The target was a recombinase domain-containing protein: MHLVLARHYIENLREEVKKGMREKAEQGIFPSRPPLGYRNNKAERTIEINPDIASIVKRIFELYASGQYSLSELRRVIRAETGKTLSKAHLHTTLINPFYTGNFVWGGKLYRGTHPRIYQPGFIRTRAKRPAEPQ

The starting binder was a nanobody, numbered here sequentially along its chain: QVQLVESGGGLVQAGGSLRLSCAASGFTLSIGGMHWYRQAPGKEREWVAAITWSEDFTHYADSVKGRFTISRDNAKNTVYLQMNSLKPEDTAVYYCNVIRVTRPGSDEEYWGQGTQVTVSA

In silico complex, binder last:
């Protein structure tokens, strides 16, 4: 039947895309849109630091590491300092994302990334607790 | 009452320079900073640069990086935007903006009236 063959064809295309993404991950390249502070370099097929946004990410980690701000307060301070509006959920995701320590998760597996680091993990650990899940 | 007053706009030839000022009154410097925005005719307002009140954290839009420098004089409650190597596409009304964070309170947002910058070819 035409419908069965068309469905099988579409499923094969989806599996080829998944295989390609897994192959990128095995090479240490995050296979999707990179997190805040990074951008794709299409010409080199790599992930690079976006310096303007990376400075904001560094500021987020520094302010949170001070221990003086809840996520709600941090959101307000970041908007006031930079003009950038981030949700509490986005801040939480950023603060716990292994990408900023040079790693990433894809398909349930942890990979060592080839991307440059915005901030050294040691500075973060000496000043901050791991953030709690948003309530 | 909080007031923000921009000044220093004008007409300048391409390649020239202008220095904008934003004088703030009616509040004490706090957490946060001052922002410059601009709006060209028929376009949405775009962010240009920011500086914090207590630390020298500065941040620039890509389109102005290397040409514009933001600075502050906390004694005068004034922020400056030094604009060098001006281009016709820098033509816009320039606004200063402050977001004041209060604890435990809410954010307060203030805008100046704007100052016109016109860059001729």

All structures and outcomes below are model predictions, and none has been tested in the lab.

The first mutant, S30G+G32W, changed the binder's CDR1 loop, where S30 had no lasting contact with the target and G32 only grazed the target's A80 and E81. It was predicted to be a far weaker binder than the starting design, which remained the incumbent. No reliable binding pose emerged. Adding flexibility and bulk so close together may have unsettled this version of the loop, but the two effects could not be separated.

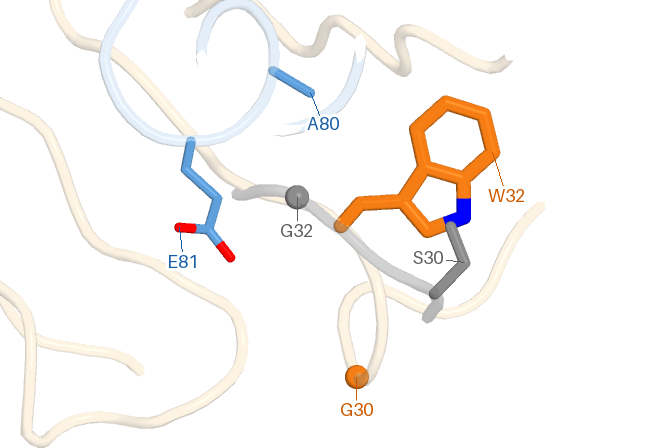
S30G+G32W overlaid on the earlier pose near target A80 and E81, with old side chains gray, new ones orange and target residues blue. Throughout, dashed lines are the polar contacts of just the one model drawn; the text counts only contacts that most of the models share.

G32W+D107S paired the same tryptophan with a mutation in CDR3, where D107 lay against the target's R76 and formed a salt bridge with it. Predicted affinity moved sharply downward, and the binder could not be placed with confidence. Serine cannot match arginine's charge, so the lost bridge was a plausible cost, though the tryptophan may also have contributed.

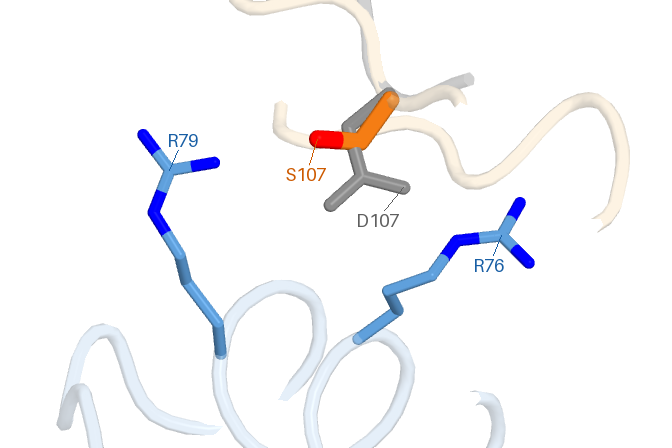
D107S overlaid on the earlier pose, beside target R76 and R79.

S54T+E55I+E109Y spanned CDR2 and CDR3. The binder's S54 had no regular partner, while E55 and E109 formed salt bridges with target R59 and R79, respectively. Set against the incumbent, its modelled binding was superior, and all three mutations were carried forward.

T54 rested against target R59 and E81, hydrogen-bonding to the latter. I55 nestled against target S55, I56 and R59, and Y109 hydrogen-bonded to target R79. Closer packing and new hydrogen bonds apparently outweighed the salt bridges, which often contribute little when exposed to water.

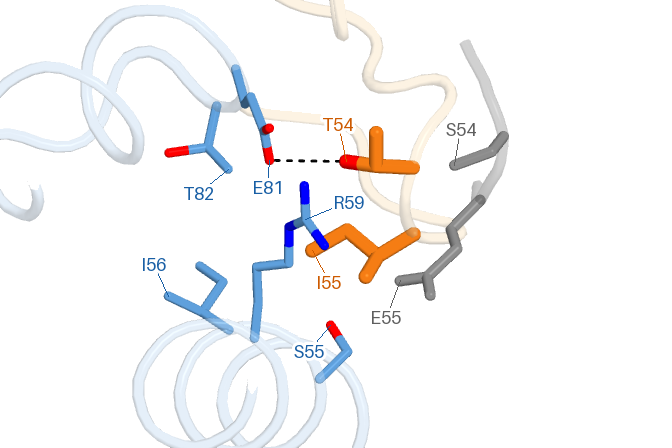
E55I and S54T near target S55, I56, R59 and E81, with the old binder overlaid on the new pose.

Next came H35L+I55Y. In CDR1, H35 hydrogen-bonded to the backbone of target A80, while I55 lay along the target helix bearing S55, I56 and R59. With the binder carrying this pair, its computed affinity fell steeply, and no convincing complex formed. Leucine's side chain cannot make that hydrogen bond, and tyrosine may have been too large for isoleucine's place.

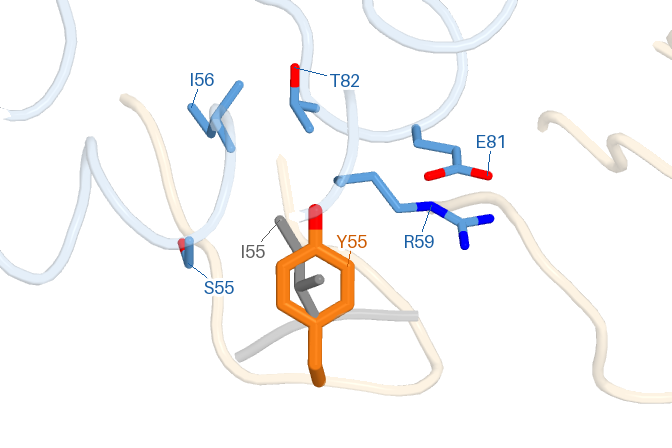
I55Y overlaid on the earlier pose, facing target S55, I56 and R59.

T52S removed a methyl group from a CDR2 residue that touched target E81 and hydrogen-bonded to its backbone. Swapped into the incumbent, it boosted predicted binding and was kept. The binder's S52 now sat against target T82, as did its I55. The smaller side chain may have let the loop settle more comfortably there, even without the old hydrogen bond.

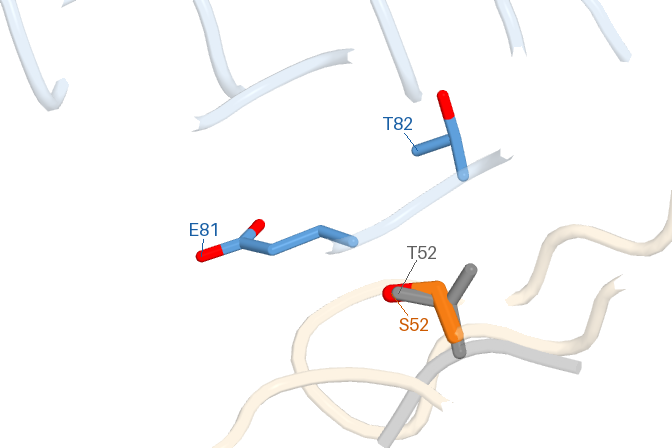
T52S beside target E81 and T82.

S30G was then tried alone, at a CDR1 position that still had no stable contact with the target. This mutant was modelled as a much weaker binder than the incumbent. Glycine made no contact either, but things shifted elsewhere. The binder's I31 reached target Y69 and V77, and G33 gained a backbone hydrogen bond to target A80, while T54 and I55 lost some packing. The gains in CDR1 may have come at CDR2's expense.

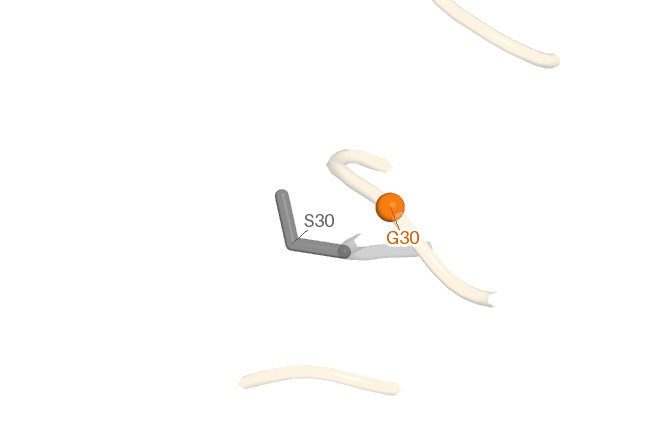
S30G, with no target residue near enough to draw.

G33R+H59E+D107Q altered all three loops. G33 brushed target A80 and E81, H59 leaned on target G83 and K84, and D107 formed salt bridges with target R76 and R79. Under these mutations, expected affinity dropped a long way, leaving no trustworthy pose. Arginine may not have fitted where glycine sat, and neutral glutamine gave up the charge pairing, but no single cause was isolated.

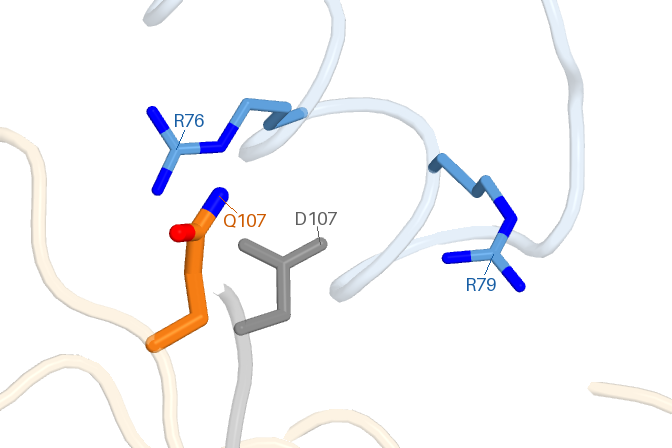
D107Q overlaid on the earlier pose, next to target R76 and R79.

L29S+S30G changed neighbouring CDR1 residues, neither in steady contact with the target. Its predicted binding proved superior, making it the new incumbent. The new residues also stayed off the target. Elsewhere, the binder's R103 gained a salt bridge to target E73 while some other contacts slipped, which did not clearly explain the result. Since S30G alone had hurt the same design, L29S evidently made the difference, perhaps by changing how the loop folded.

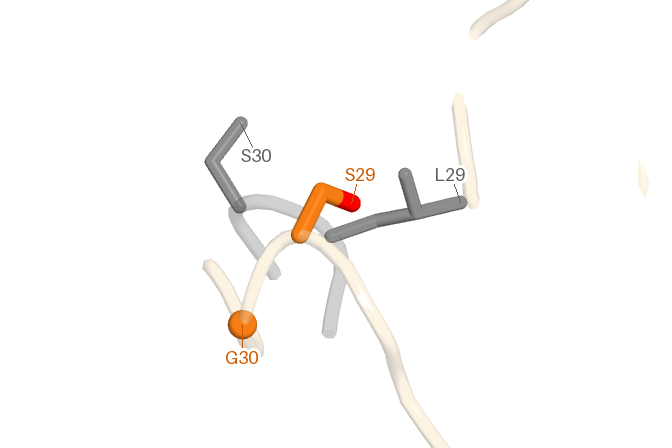
L29S+S30G, with no target residue close enough to show.

In A50N+T54N+R103Y, the binder's A50 had skimmed target T82 and G83, and T54 had engaged target R59 and E81. In CDR3, R103 had hydrogen-bonded to the backbone of target Q68 and paired with target E73. With these mutations aboard, computed affinity fell.

N50 touched target T82, and N54 kept the hydrogen bond to target E81 but lost the packing against it. Y103 lay against target Y69 and E73. Those contacts probably failed to repay the loss of arginine's polar interactions or threonine's fit.

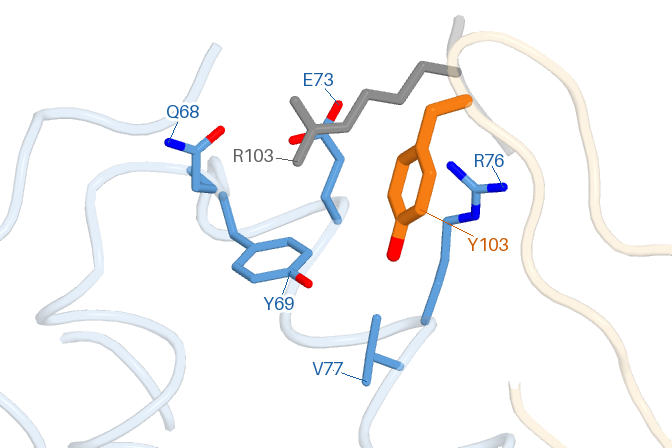
R103Y among target Q68, Y69, E73, R76 and V77.

T54S+I99L+D107K trimmed the threonine beside target R59 and E81, reshaped a CDR3 residue resting on target A80, and reversed the charge paired with target R76. The combination severely impaired predicted binding, and no dependable pose was found. Repulsion between lysine and the target's arginine was the obvious suspect, although the subtler mutations could have added to the damage.

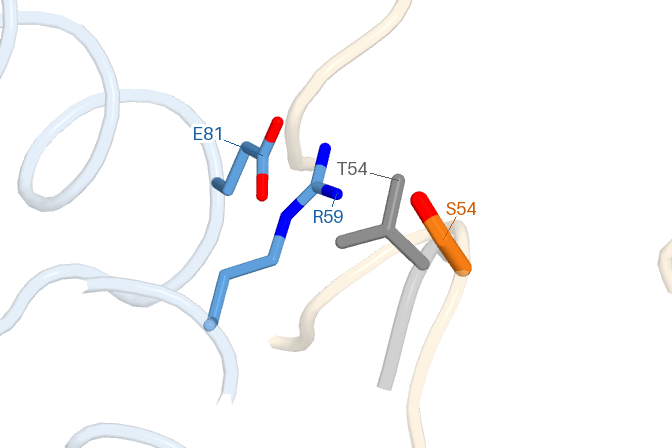
T54S overlaid on the earlier pose, near target R59 and E81.

S52V+D56E+F57E stayed within CDR2. The binder's S52 lightly touched target E81 and T82, its D56 grazed target S55, and its F57 covered target D52, I56 and T82. The mutant was predicted to bind far more weakly than the incumbent, and its position on the target was uncertain. Glutamate at 57 would have replaced a nonpolar ring with a negative charge near the target's acidic D52, a likely mismatch.

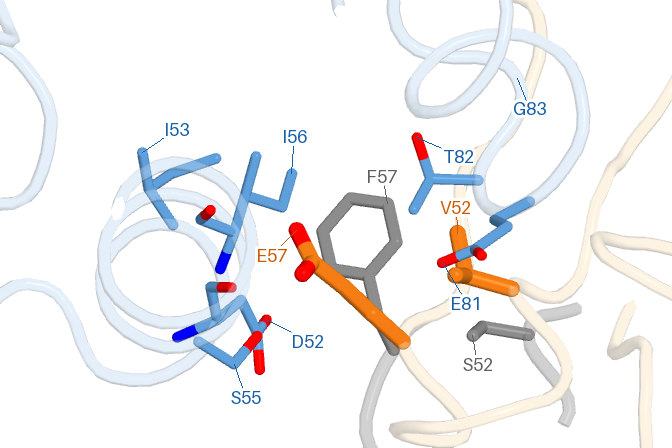
F57E and S52V overlaid on the earlier pose, near target D52, I56, E81 and T82.

G32W+F57L revisited the CDR1 glycine, now just brushing target E81, and the phenylalanine on target D52, I56 and T82. Modelled affinity moved upward, and this mutant became the incumbent.

The pose shifted. W32 spread across target L63, Y69, V77 and E81, a largely hydrophobic patch suited to a broad ring. L57 fitted against target S55, I56, R59 and T82, and the binder's S52 gained a hydrogen bond to target E81, although T54 lost its packing. Tryptophan had appeared in two losing mutants, so its value probably depended on context: the remodelled CDR1, the smaller residue at 57, or both.

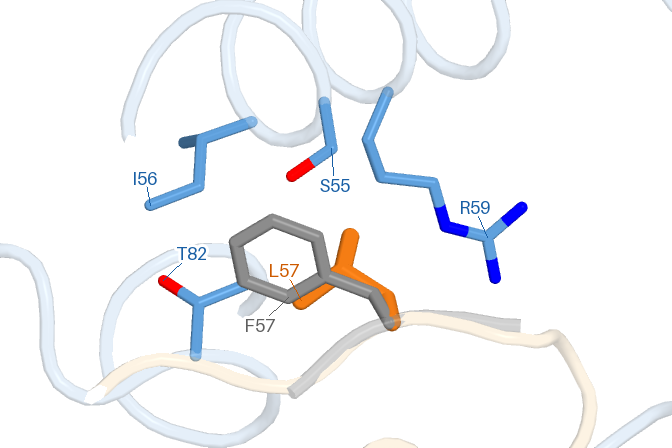
F57L against target S55, I56, R59 and T82, with the old binder overlaid on the new pose.

I31L moved a branch point in a CDR1 side chain that had no persistent target contact. Compared with the incumbent, its computed binding was inferior. Leucine found no steady partner either. The binder's W32 picked up target A80 while L57 lost target I56, small changes that offered no clear explanation.

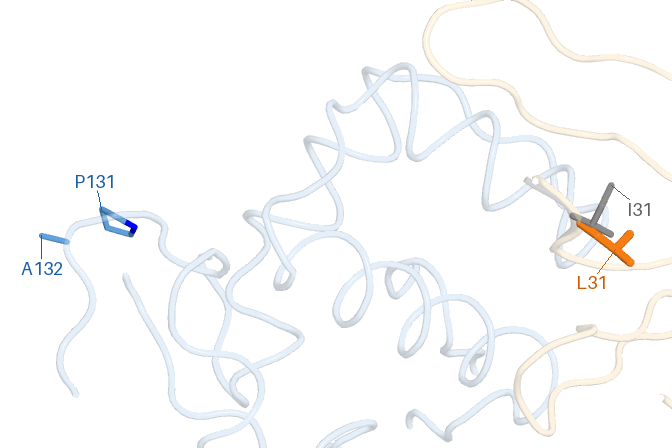
I31L with target P131 and A132.

F27L+D107W combined a CDR1 position that did not engage the target with the aspartate bridging to target R76. When the binder carried both, its predicted affinity plunged, and it had no well-defined pose. As in the other mutants that replaced D107, the missing negative charge was a likely factor, but again it was not the only change.

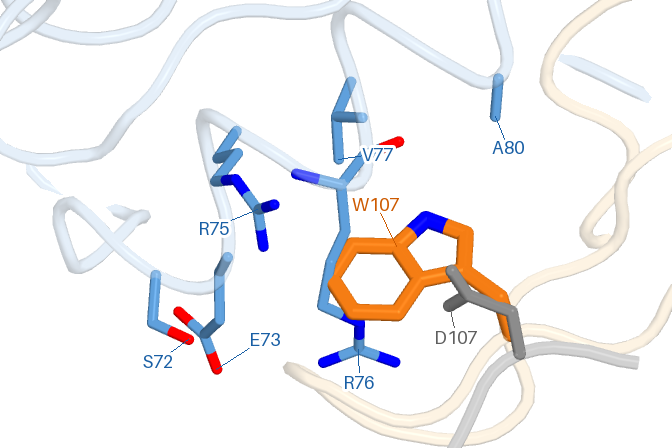
D107W overlaid on the earlier pose, near target S72, E73, R75 and R76.

F27E+L57Q made two hydrophobic residues polar: F27, with no regular target contact, and L57, seated on target S55, I56, R59 and T82. Introduced into the incumbent, the pair impaired modelled binding. E27 stayed off the target, and Q57 managed only a glancing touch of target S55. Together with the earlier glutamate, this suggested that position 57 needed a nonpolar side chain.

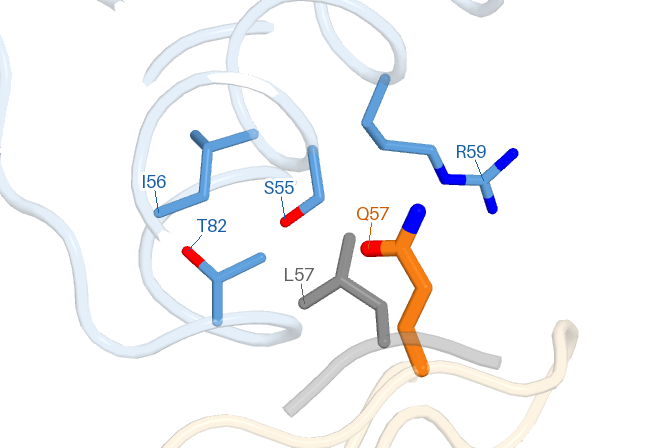
L57Q beside target S55, I56, R59 and T82.

F27Y+A50Y+I99Q changed the same noncontacting F27, along with A50, which sat against target T82, and I99, which sat against target A80. The prediction was for a much weaker binder than the incumbent, with no credible pose. Tyrosine may have overfilled alanine's space, while glutamine would have been a poorer partner for the target's methyl group at A80.

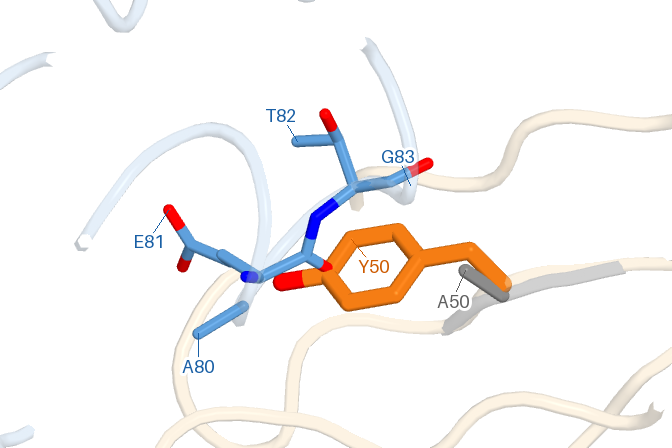
A50Y overlaid on the earlier pose, by target A80, E81, T82 and G83.

G33Y+T102N replaced a CDR1 glycine skirting target A80 and E81, and a CDR3 threonine whose backbone hydrogen-bonded to target R76. Expected affinity moved far downward, and the complex could not be modelled reliably. Asparagine could in principle have kept a backbone bond, so crowding at 33 seemed the likelier cause, consistent with the earlier arginine there.

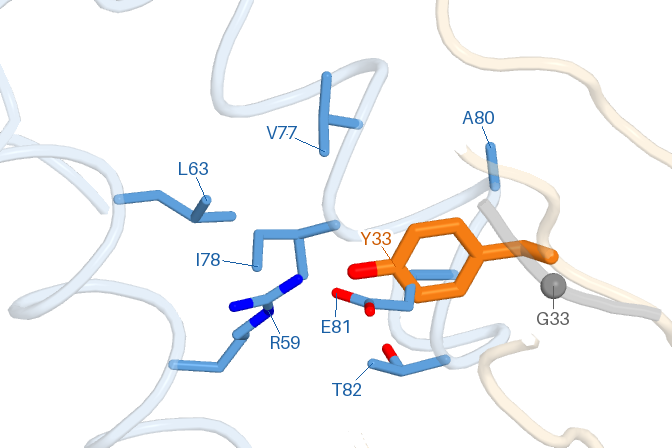
G33Y overlaid on the earlier pose, near target V77, A80, E81 and T82.

The best design overall was the one that emerged from G32W+F57L. It carried L29S+S30G+G32W+T52S+S54T+E55I+F57L+E109Y, had a confidently modelled interface, and was predicted to bind far better than the starting nanobody.

Its sequence was: QVQLVESGGGLVQAGGSLRLSCAASGFTSGIWGMHWYRQAPGKEREWVAAISWTIDLTHYADSVKGRFTISRDNAKNTVYLQMNSLKPEDTAVYYCNVIRVTRPGSDEYYWGQGTQVTVSA

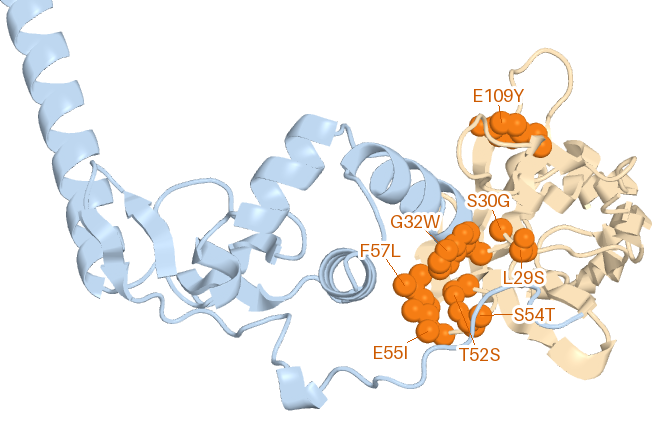
The whole final complex, with the target pale blue, the binder pale orange and side chains that differ from the start as orange spheres.

Against this target, the predictions favored hydrophobic packing in two areas. One was the target's L63, Y69 and V77, covered by tryptophan at binder position 32 when the rest of the design allowed it. The other lay around target I56, R59 and T82, met by leucine at 57 with isoleucine at 55 alongside. Small binder residues at 33, 50 and 52 suited the target's A80 to T82 stretch, where the binder's H35 supplied a hydrogen bond and I99 a nonpolar contact.

In CDR3, the favored binder held target R76 with an acidic residue at 107, packing from V101 and backbone hydrogen bonds from T102 and G105. Arginine at 103 reached the backbone of target Q68, and tyrosine at 109 met target R79.

The predictions disfavored bulk at binder positions 33 and 50, polar residues at 57, and the loss of H35 or D107, though all that evidence came from combined mutations. They also counselled care at 29 to 31, where residues without steady target contact still changed predicted binding, and where one mutation's effect could depend on its neighbour.